# A minibinder against an EthD domain-containing protein

The target was an EthD domain-containing protein from Ceratocystidaceae.

Target sequence: MSGTGTFSVSFTYVNDPKASFDLDYYLKTHMPLVESKWKEFGLLGYKVVQYDTSDPDNQPPLRVVCISTWKDEASWKNAFAQSCTAAILDDVPNFSSIPVKPYTGIFY

Starting binder: SIERLAKAVVYMFDDEETAEVGKPFVLSQIKNMSAEEAAEFVREFLRAGEDKKDSPYFQSVIRSLKEQLLEKQEEEEKNQ

Folding the sequences together gives this model.
Amino acid sequence: MSGTGTFSVSFTYVNDPKASFDLDYYLKTHMPLVESKWKEFGLLGYKVVQYDTSDPDNQPPLRVVCISTWKDEASWKNAFAQSCTAAILDDVPNFSSIPVKPYTGIFY
Amino acid sequence: SIERLAKAVVYMFDDEETAEVGKPFVLSQIKNMSAEEAAEFVREFLRAGEDKKDSPYFQSVIRSLKEQLLEKQEEEEKNQ
């Protein structure tokens, strides 16, 4: 699926020690919702990374990232602008006290 | 809810890259709202972004949202 040049969007959640993140809800409820809304607009797949926060002396800046793959950048921009995206964003407080921030990239 | 949506998206206006996709989204949402709903969104968005008042990206989207709200209010007033 992903190769050199494949468009990617990383949905990031910062590692705030006062914040909560319910990974089980994210995987079982939120991501299926995301797929149901965005698959028709070019979402090809995703993988979720949970970073190791167990070492107080080596804290990563991010707690969780969803690394998604898309048909192209135009498809991603179009999907985010769709009215259905409101449902995705409205679901975030159900699993995270951390706001989500999407960042684009290219796979190499 | 309008409050949850405003709070969920306000953080996209901390930097240029995320604001580039966030601005079209919020303007698209407010277009589909009534004037009352749009006023609530703008109010909640301003409240959620109080700590972002110095961000040029936040100020840019606020300016656009307020313009769109005013147009929506005038249109509803003319149609009554």

All structures and binding outcomes here were computed, and none was measured.

## The binder's first two helices and their connecting loop

The first variant changed the binder's Ala8 to Glu, Tyr11 to Phe and Phe25 to Leu, and was predicted to be strongly unfavorable. It could not be placed reliably on the target. Originally, Ala8 and Tyr11 in helix 1 had rested against target Leu89 and Pro99, while Phe25 in helix 2 spanned target Phe80, Thr85, Ala86 and Leu89. A charge beside Leu89 or the lost ring could each have been costly.

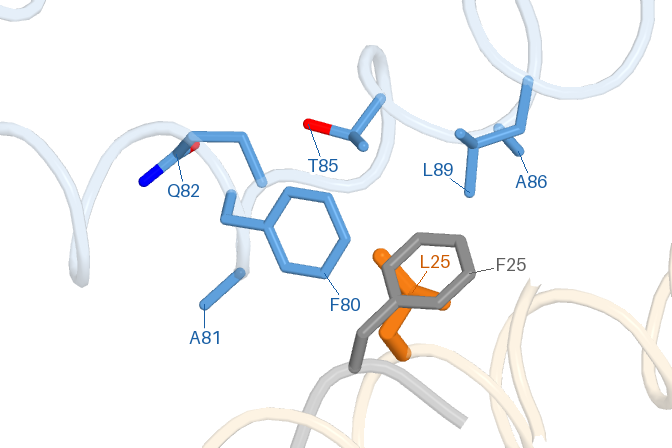
Phe25 to Leu near target Phe80, Thr85, Ala86 and Leu89, with the old side chain gray, the new one orange and target residues blue. Only one of the repeated predictions is pictured each time, with dashes for its possible hydrogen bonds; the text goes by what most predictions agree on, which may be fewer bonds.

Changing Leu5 to Glu and Ala8 to Lys loosened the binder's predicted grip. Both had made nonpolar contact with target Leu89. Lys8 formed a salt bridge with target Asp90, but Glu5 put a like charge beside it, and binder Arg4 lost hydrogen bonds to Asp90 and Asn94. The new ion pair apparently could not cover those losses.

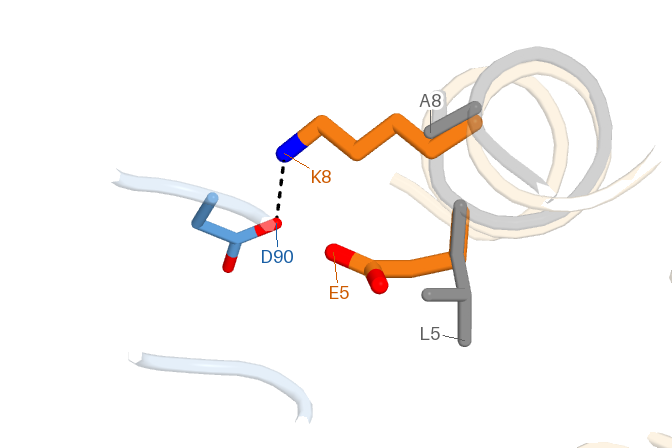
Leu5 to Glu and Ala8 to Lys near target Asp90, with the old binder laid onto the new pose.

Asp15 to Ser with Gln29 to Met seemed to hurt modelled binding badly, leaving no dependable pose. Asp15, in the loop between the helices, had formed a salt bridge with target Lys101 and a hydrogen bond to Tyr103, which a short, neutral serine might not sustain. Gln29 had only grazed the target.

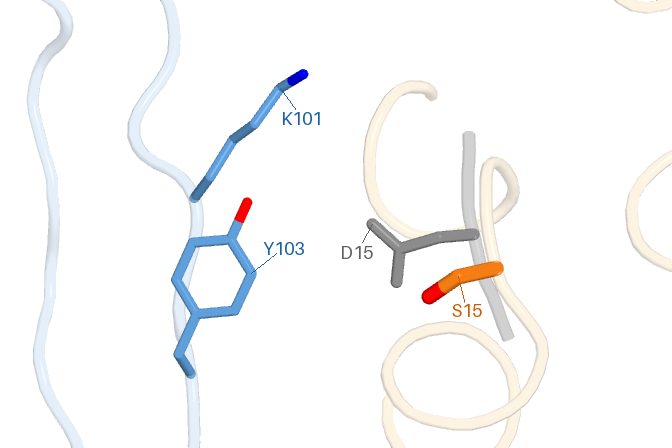
Asp15 to Ser near target Lys101 and Tyr103.

In the model, Ser1 to Leu, Glu20 to Asp and Val21 to Lys left the binder far worse at binding, with its placement uncertain. Val21 had lain against target Trp76 and Phe80, probably a poor place to bury a charge. Shortening Glu20 may also have strained its salt bridge with target Lys77, whereas Ser1 had had little contact to lose.

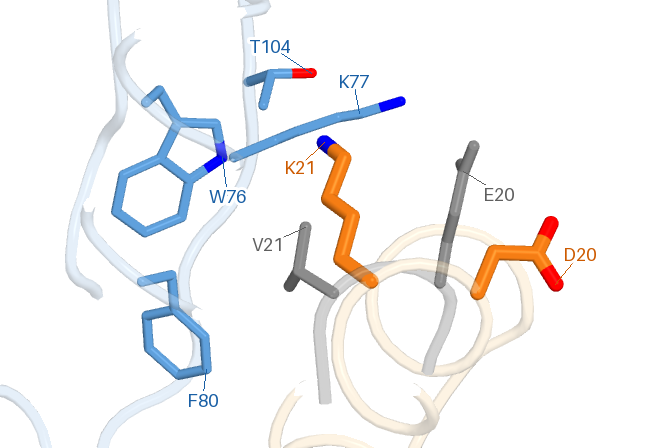
Val21 to Lys and Glu20 to Asp near target Trp76, Lys77 and Phe80, with the variant laid onto the earlier pose.

With Arg4 to Glu and Val9 to Leu, binding would probably be severely compromised. No credible complex emerged. Arg4 had paired with target Asp90, hydrogen-bonded to its backbone and to Asn94, and leaned on Pro93. Glutamate would turn that attraction into repulsion, though extra bulk at position 9, against target Leu89, may also have mattered.

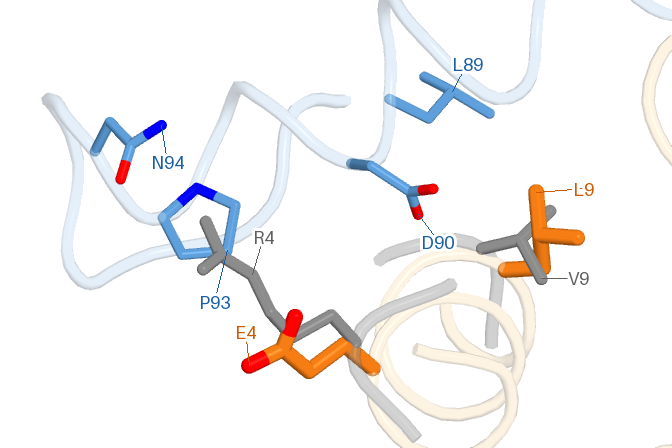
Arg4 to Glu and Val9 to Leu near target Leu89, Asp90, Pro93 and Asn94.

## Helix 2 and the target's aromatic patch

Phe25 to Val was tried alone, and predicted binding dropped steeply, again without a trustworthy pose. Here the loss belonged to a single mutation. Valine is hydrophobic, but presumably too small to cover the surface from target Phe80 to Leu89.

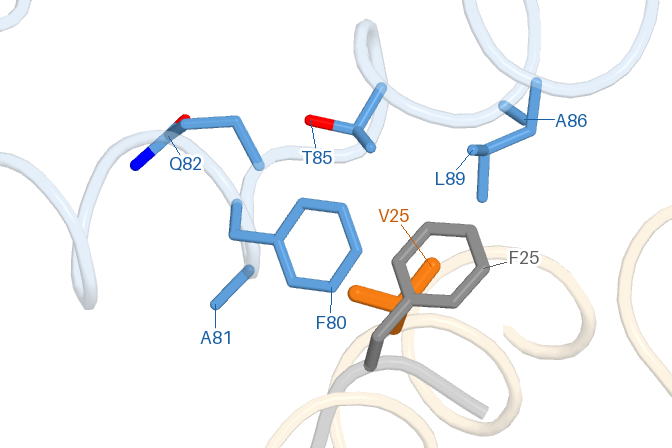
Phe25 to Val near target Phe80, Thr85, Ala86 and Leu89.

Val21 to Leu with Ser28 to Asn was computed to be favorable, and this variant replaced the start as the working design. Leu21 kept the contacts with target Trp76 and Phe80, perhaps filling the space better. Asn28 hydrogen-bonded to the backbone of target Ala81, which serine had only brushed. Either could explain the gain, which came despite binder Glu17 losing its hydrogen bonds to target Thr104.

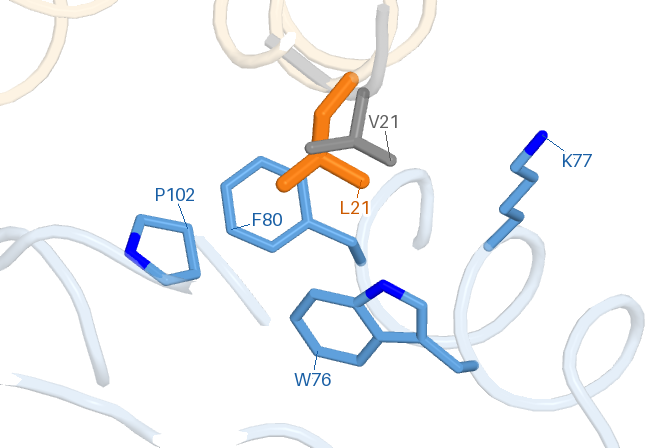
Val21 to Leu near target Trp76 and Phe80.

Changing Arg4 to Tyr, Leu21 to Glu and Gln29 to Leu greatly weakened the predicted hold and left the pose unresolved. Tyrosine could not replace arginine's salt bridge to target Asp90, and glutamate brought a charge to the position facing Trp76 and Phe80. Both seemed likelier causes than peripheral position 29.

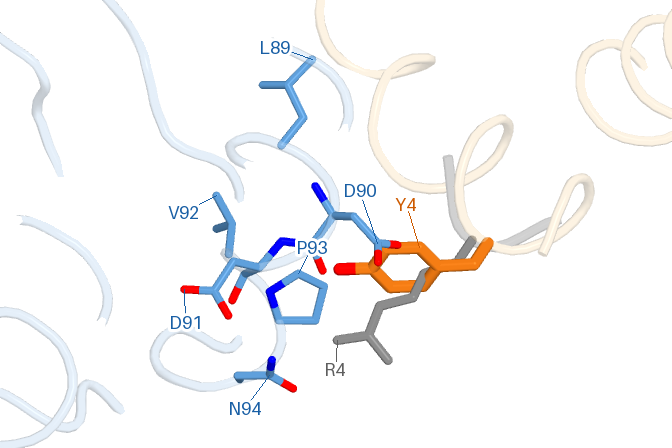
Arg4 to Tyr near target Asp90, Pro93 and Asn94, with the variant laid onto the earlier pose.

## Helix 1 and the rim of the interface

Leu5 to Ile, Ala8 to Val and Tyr11 to Asp together seemed to help predicted binding, and all were carried forward. Ile5 kept target Ala86 and added Asp90, while Val8 extended from Leu89 to Pro93. Asp11 gave up tyrosine's contacts along target Pro99 to Lys101, staying only just within reach of Pro99. Closer nonpolar packing may have outweighed that loss, but the mutations were not separated.

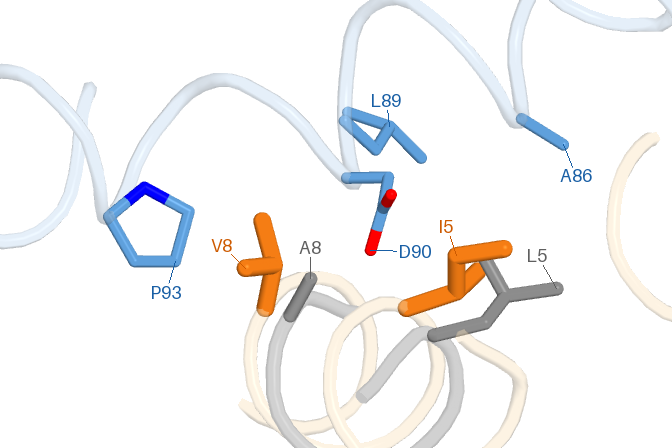
Leu5 to Ile and Ala8 to Val near target Ala86, Leu89, Asp90 and Pro93.

In the model, Pro24 to Ala left the binder no better or worse at binding, and it was not kept. Both residues merely skimmed target Ala81 from helix 2.

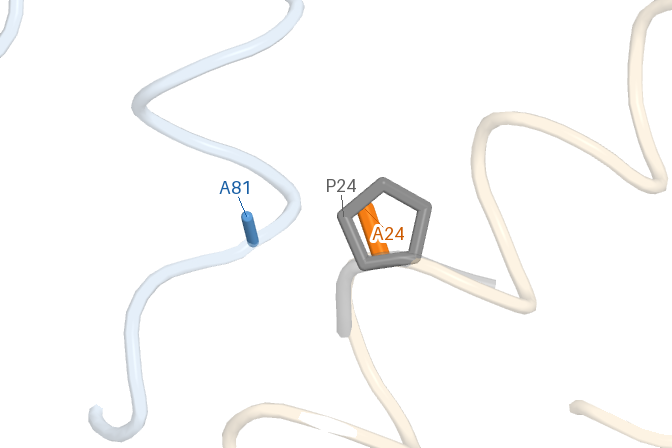
Pro24 to Ala near target Ala81.

With Gly22 to Gln, Gln29 to Met and Asn32 to Asp, binding was expected to improve, and this became the working design. Gln22 supplied a side chain against target Phe80, which glycine had scarcely reached. Met29 and Asp32 stayed marginal, near target Ala86 and Ser83. Binder Asp11 and Met12 gained contacts along target Pro99 to Lys101, while Asp15 lost its salt bridge. That bridge thus looked dispensable here, and Met29 tolerable, despite the earlier setback involving both positions.

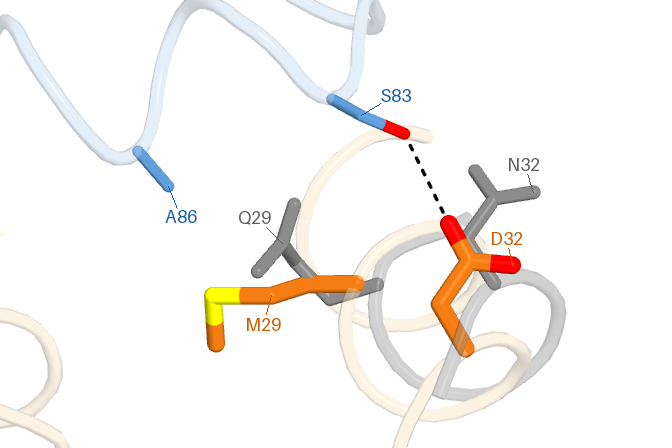
Gln29 to Met and Asn32 to Asp near target Ser83 and Ala86.

Glu3 to Pro was tried next; computed binding held about steady, and the working design stayed. Neither residue, at the start of helix 1, engaged the target consistently. Binder Asp14 lost its salt bridge to target Lys101 with little apparent cost.

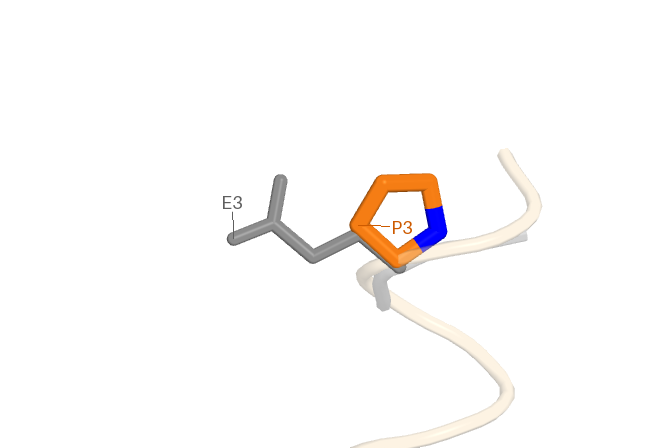
Glu3 to Pro, with no target residue close enough to draw.

## The hydrophobic face of helix 2 and the flanking loops

Leu21 to Pro, Pro24 to Phe and Phe25 to Tyr were predicted to be highly unfavorable. Pro21 abandoned target Trp76 and Phe80, and may have distorted the helix. Tyr25 hydrogen-bonded to Trp76 and kept Phe80, but lost Ala81, Thr85, Ala86 and Leu89. Phe24 reached target Lys77, while binder Asn28 lost its hydrogen bond. The helix seemed to have settled into a poorer fit.

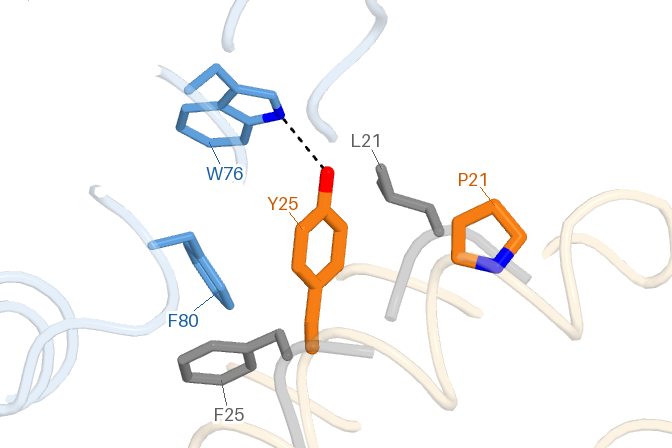
Phe25 to Tyr and Leu21 to Pro near target Trp76 and Phe80, with the old binder laid onto the new pose.

Changing Phe13 to Val tightened the predicted grip, and the mutation joined the working design. The contacts did not explain why. In the loop after helix 1, phenylalanine had only grazed target Lys101, and valine made no lasting contact. Like charges even drew close, binder Glu17 to target Glu73 and binder Lys52 to target Lys101.

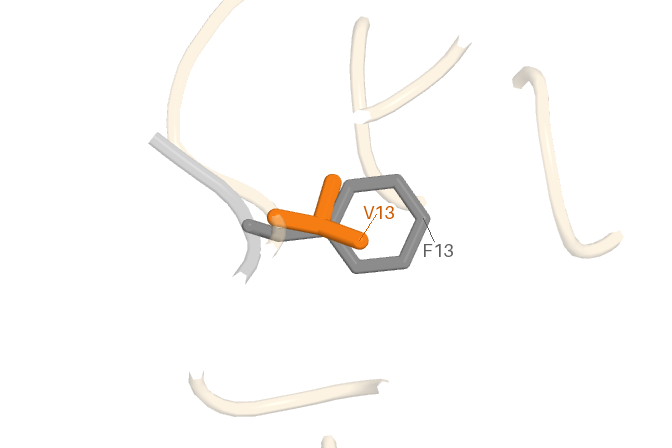
Phe13 to Val, with no target residue close enough to draw.

Asp11 to Tyr, Asp14 to Glu and Phe25 to Asn seemed to damage modelled binding heavily, and no reliable pose was found. Tyrosine had been accommodated at position 11 before, and Glu14 retained the charge that paired with target Lys101. Suspicion therefore fell mainly on Asn25, small and polar against the hydrophobic surface around target Phe80 and Leu89.

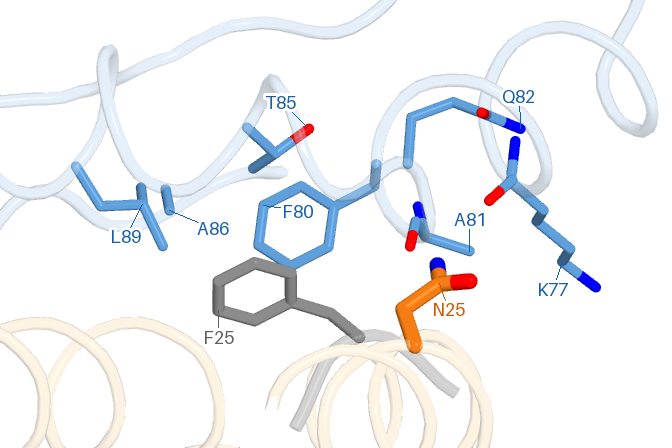
Phe25 to Asn near target Phe80, Ala86 and Leu89, with the variant laid onto the earlier pose.

In the model, Glu17 to Gln, Leu21 to Phe and Phe25 to Leu made a much poorer binder. Gln17 kept a hydrogen bond to target Thr104 without the like charge near Glu73, and Phe21 added target Pro102. However, Leu25 fell short of Ala86 and Leu89, and binder Gln22 lost Phe80. A ring at position 21 apparently could not substitute for one at 25.

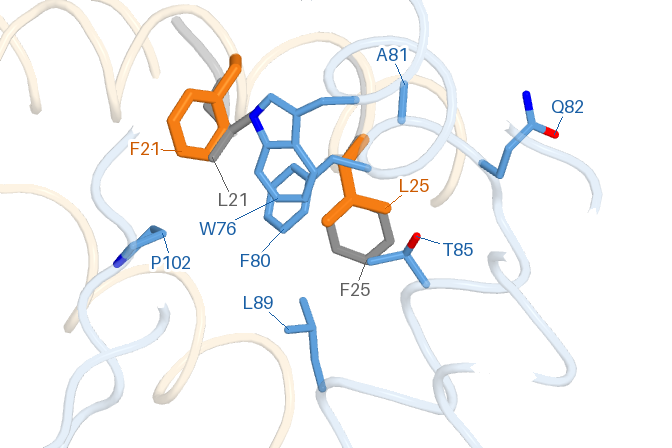
Phe25 to Leu and Leu21 to Phe near target Trp76, Phe80, Leu89 and Pro102.

With Ser34 to Thr, binding would probably be about unchanged, and the mutation was not retained. This loop position had no persistent target contact with either side chain.

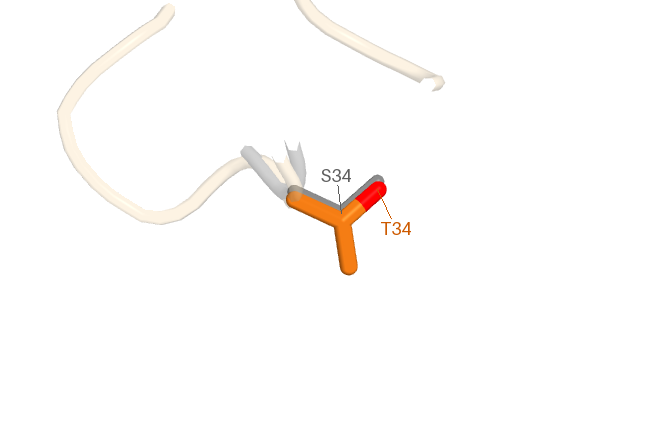
Ser34 to Thr, with no target residue close enough to draw.

Ser1 to Gln, Glu17 to Ala and Phe25 to Leu were tried together, and predicted binding dropped. Position 1 lost its backbone hydrogen bond to target Asp90, and Ala17 lost the bond to Thr104 along with the like charge near Glu73. Leu25 again missed Ala86 and Leu89, and binder Met29 settling against Ala86 apparently did not compensate.

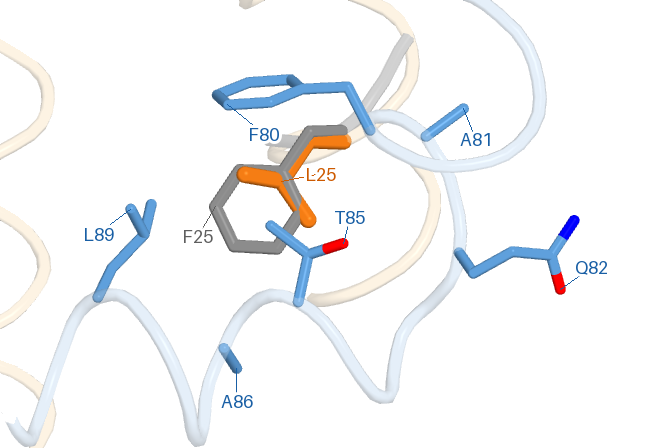
Phe25 to Leu near target Phe80, Ala86 and Leu89.

## What the target wants from a binder

The best design was the one completed by Phe13 to Val, predicted to bind far better than the start through a confidently modelled interface.

Final binder: SIERIAKVVVDMVDDEETAELQKPFVLNMIKDMSAEEAAEFVREFLRAGEDKKDSPYFQSVIRSLKEQLLEKQEEEEKNQ

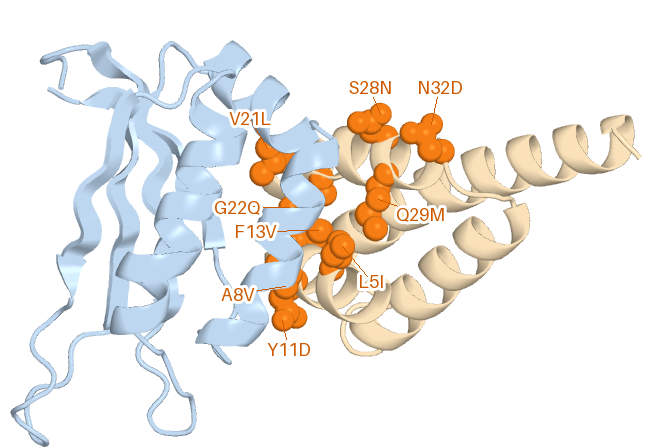
The final complex, with the target pale blue, the binder pale orange and side chains that differ from the start as orange spheres.

The predictions favored a hydrophobic center built on binder Phe25, stretching from target Phe80 to Leu89. Every variant replacing it fared worse, although only valine was tested alone. Beside it, they favored Leu21 against target Trp76 and Phe80, and branched nonpolar residues at binder positions 5 and 8, near target Ala86, Leu89 and Pro93. Binder Met12 also lay against Phe80 but was never varied.

At the edges, the favored designs kept Arg4 paired with target Asp90 and Asp14 with target Lys101, and added Asn28 at the Ala81 backbone and Gln22 against Phe80, each introduced alongside other mutations. Valine was preferred at binder position 13, while positions 3, 24 and 34 tolerated the substitutions tried. The predictions argued against shrinking Phe25, removing Arg4's positive charge, or putting charges at binder positions 5, 8 and 21, though the evidence on charge came entirely from combined mutations.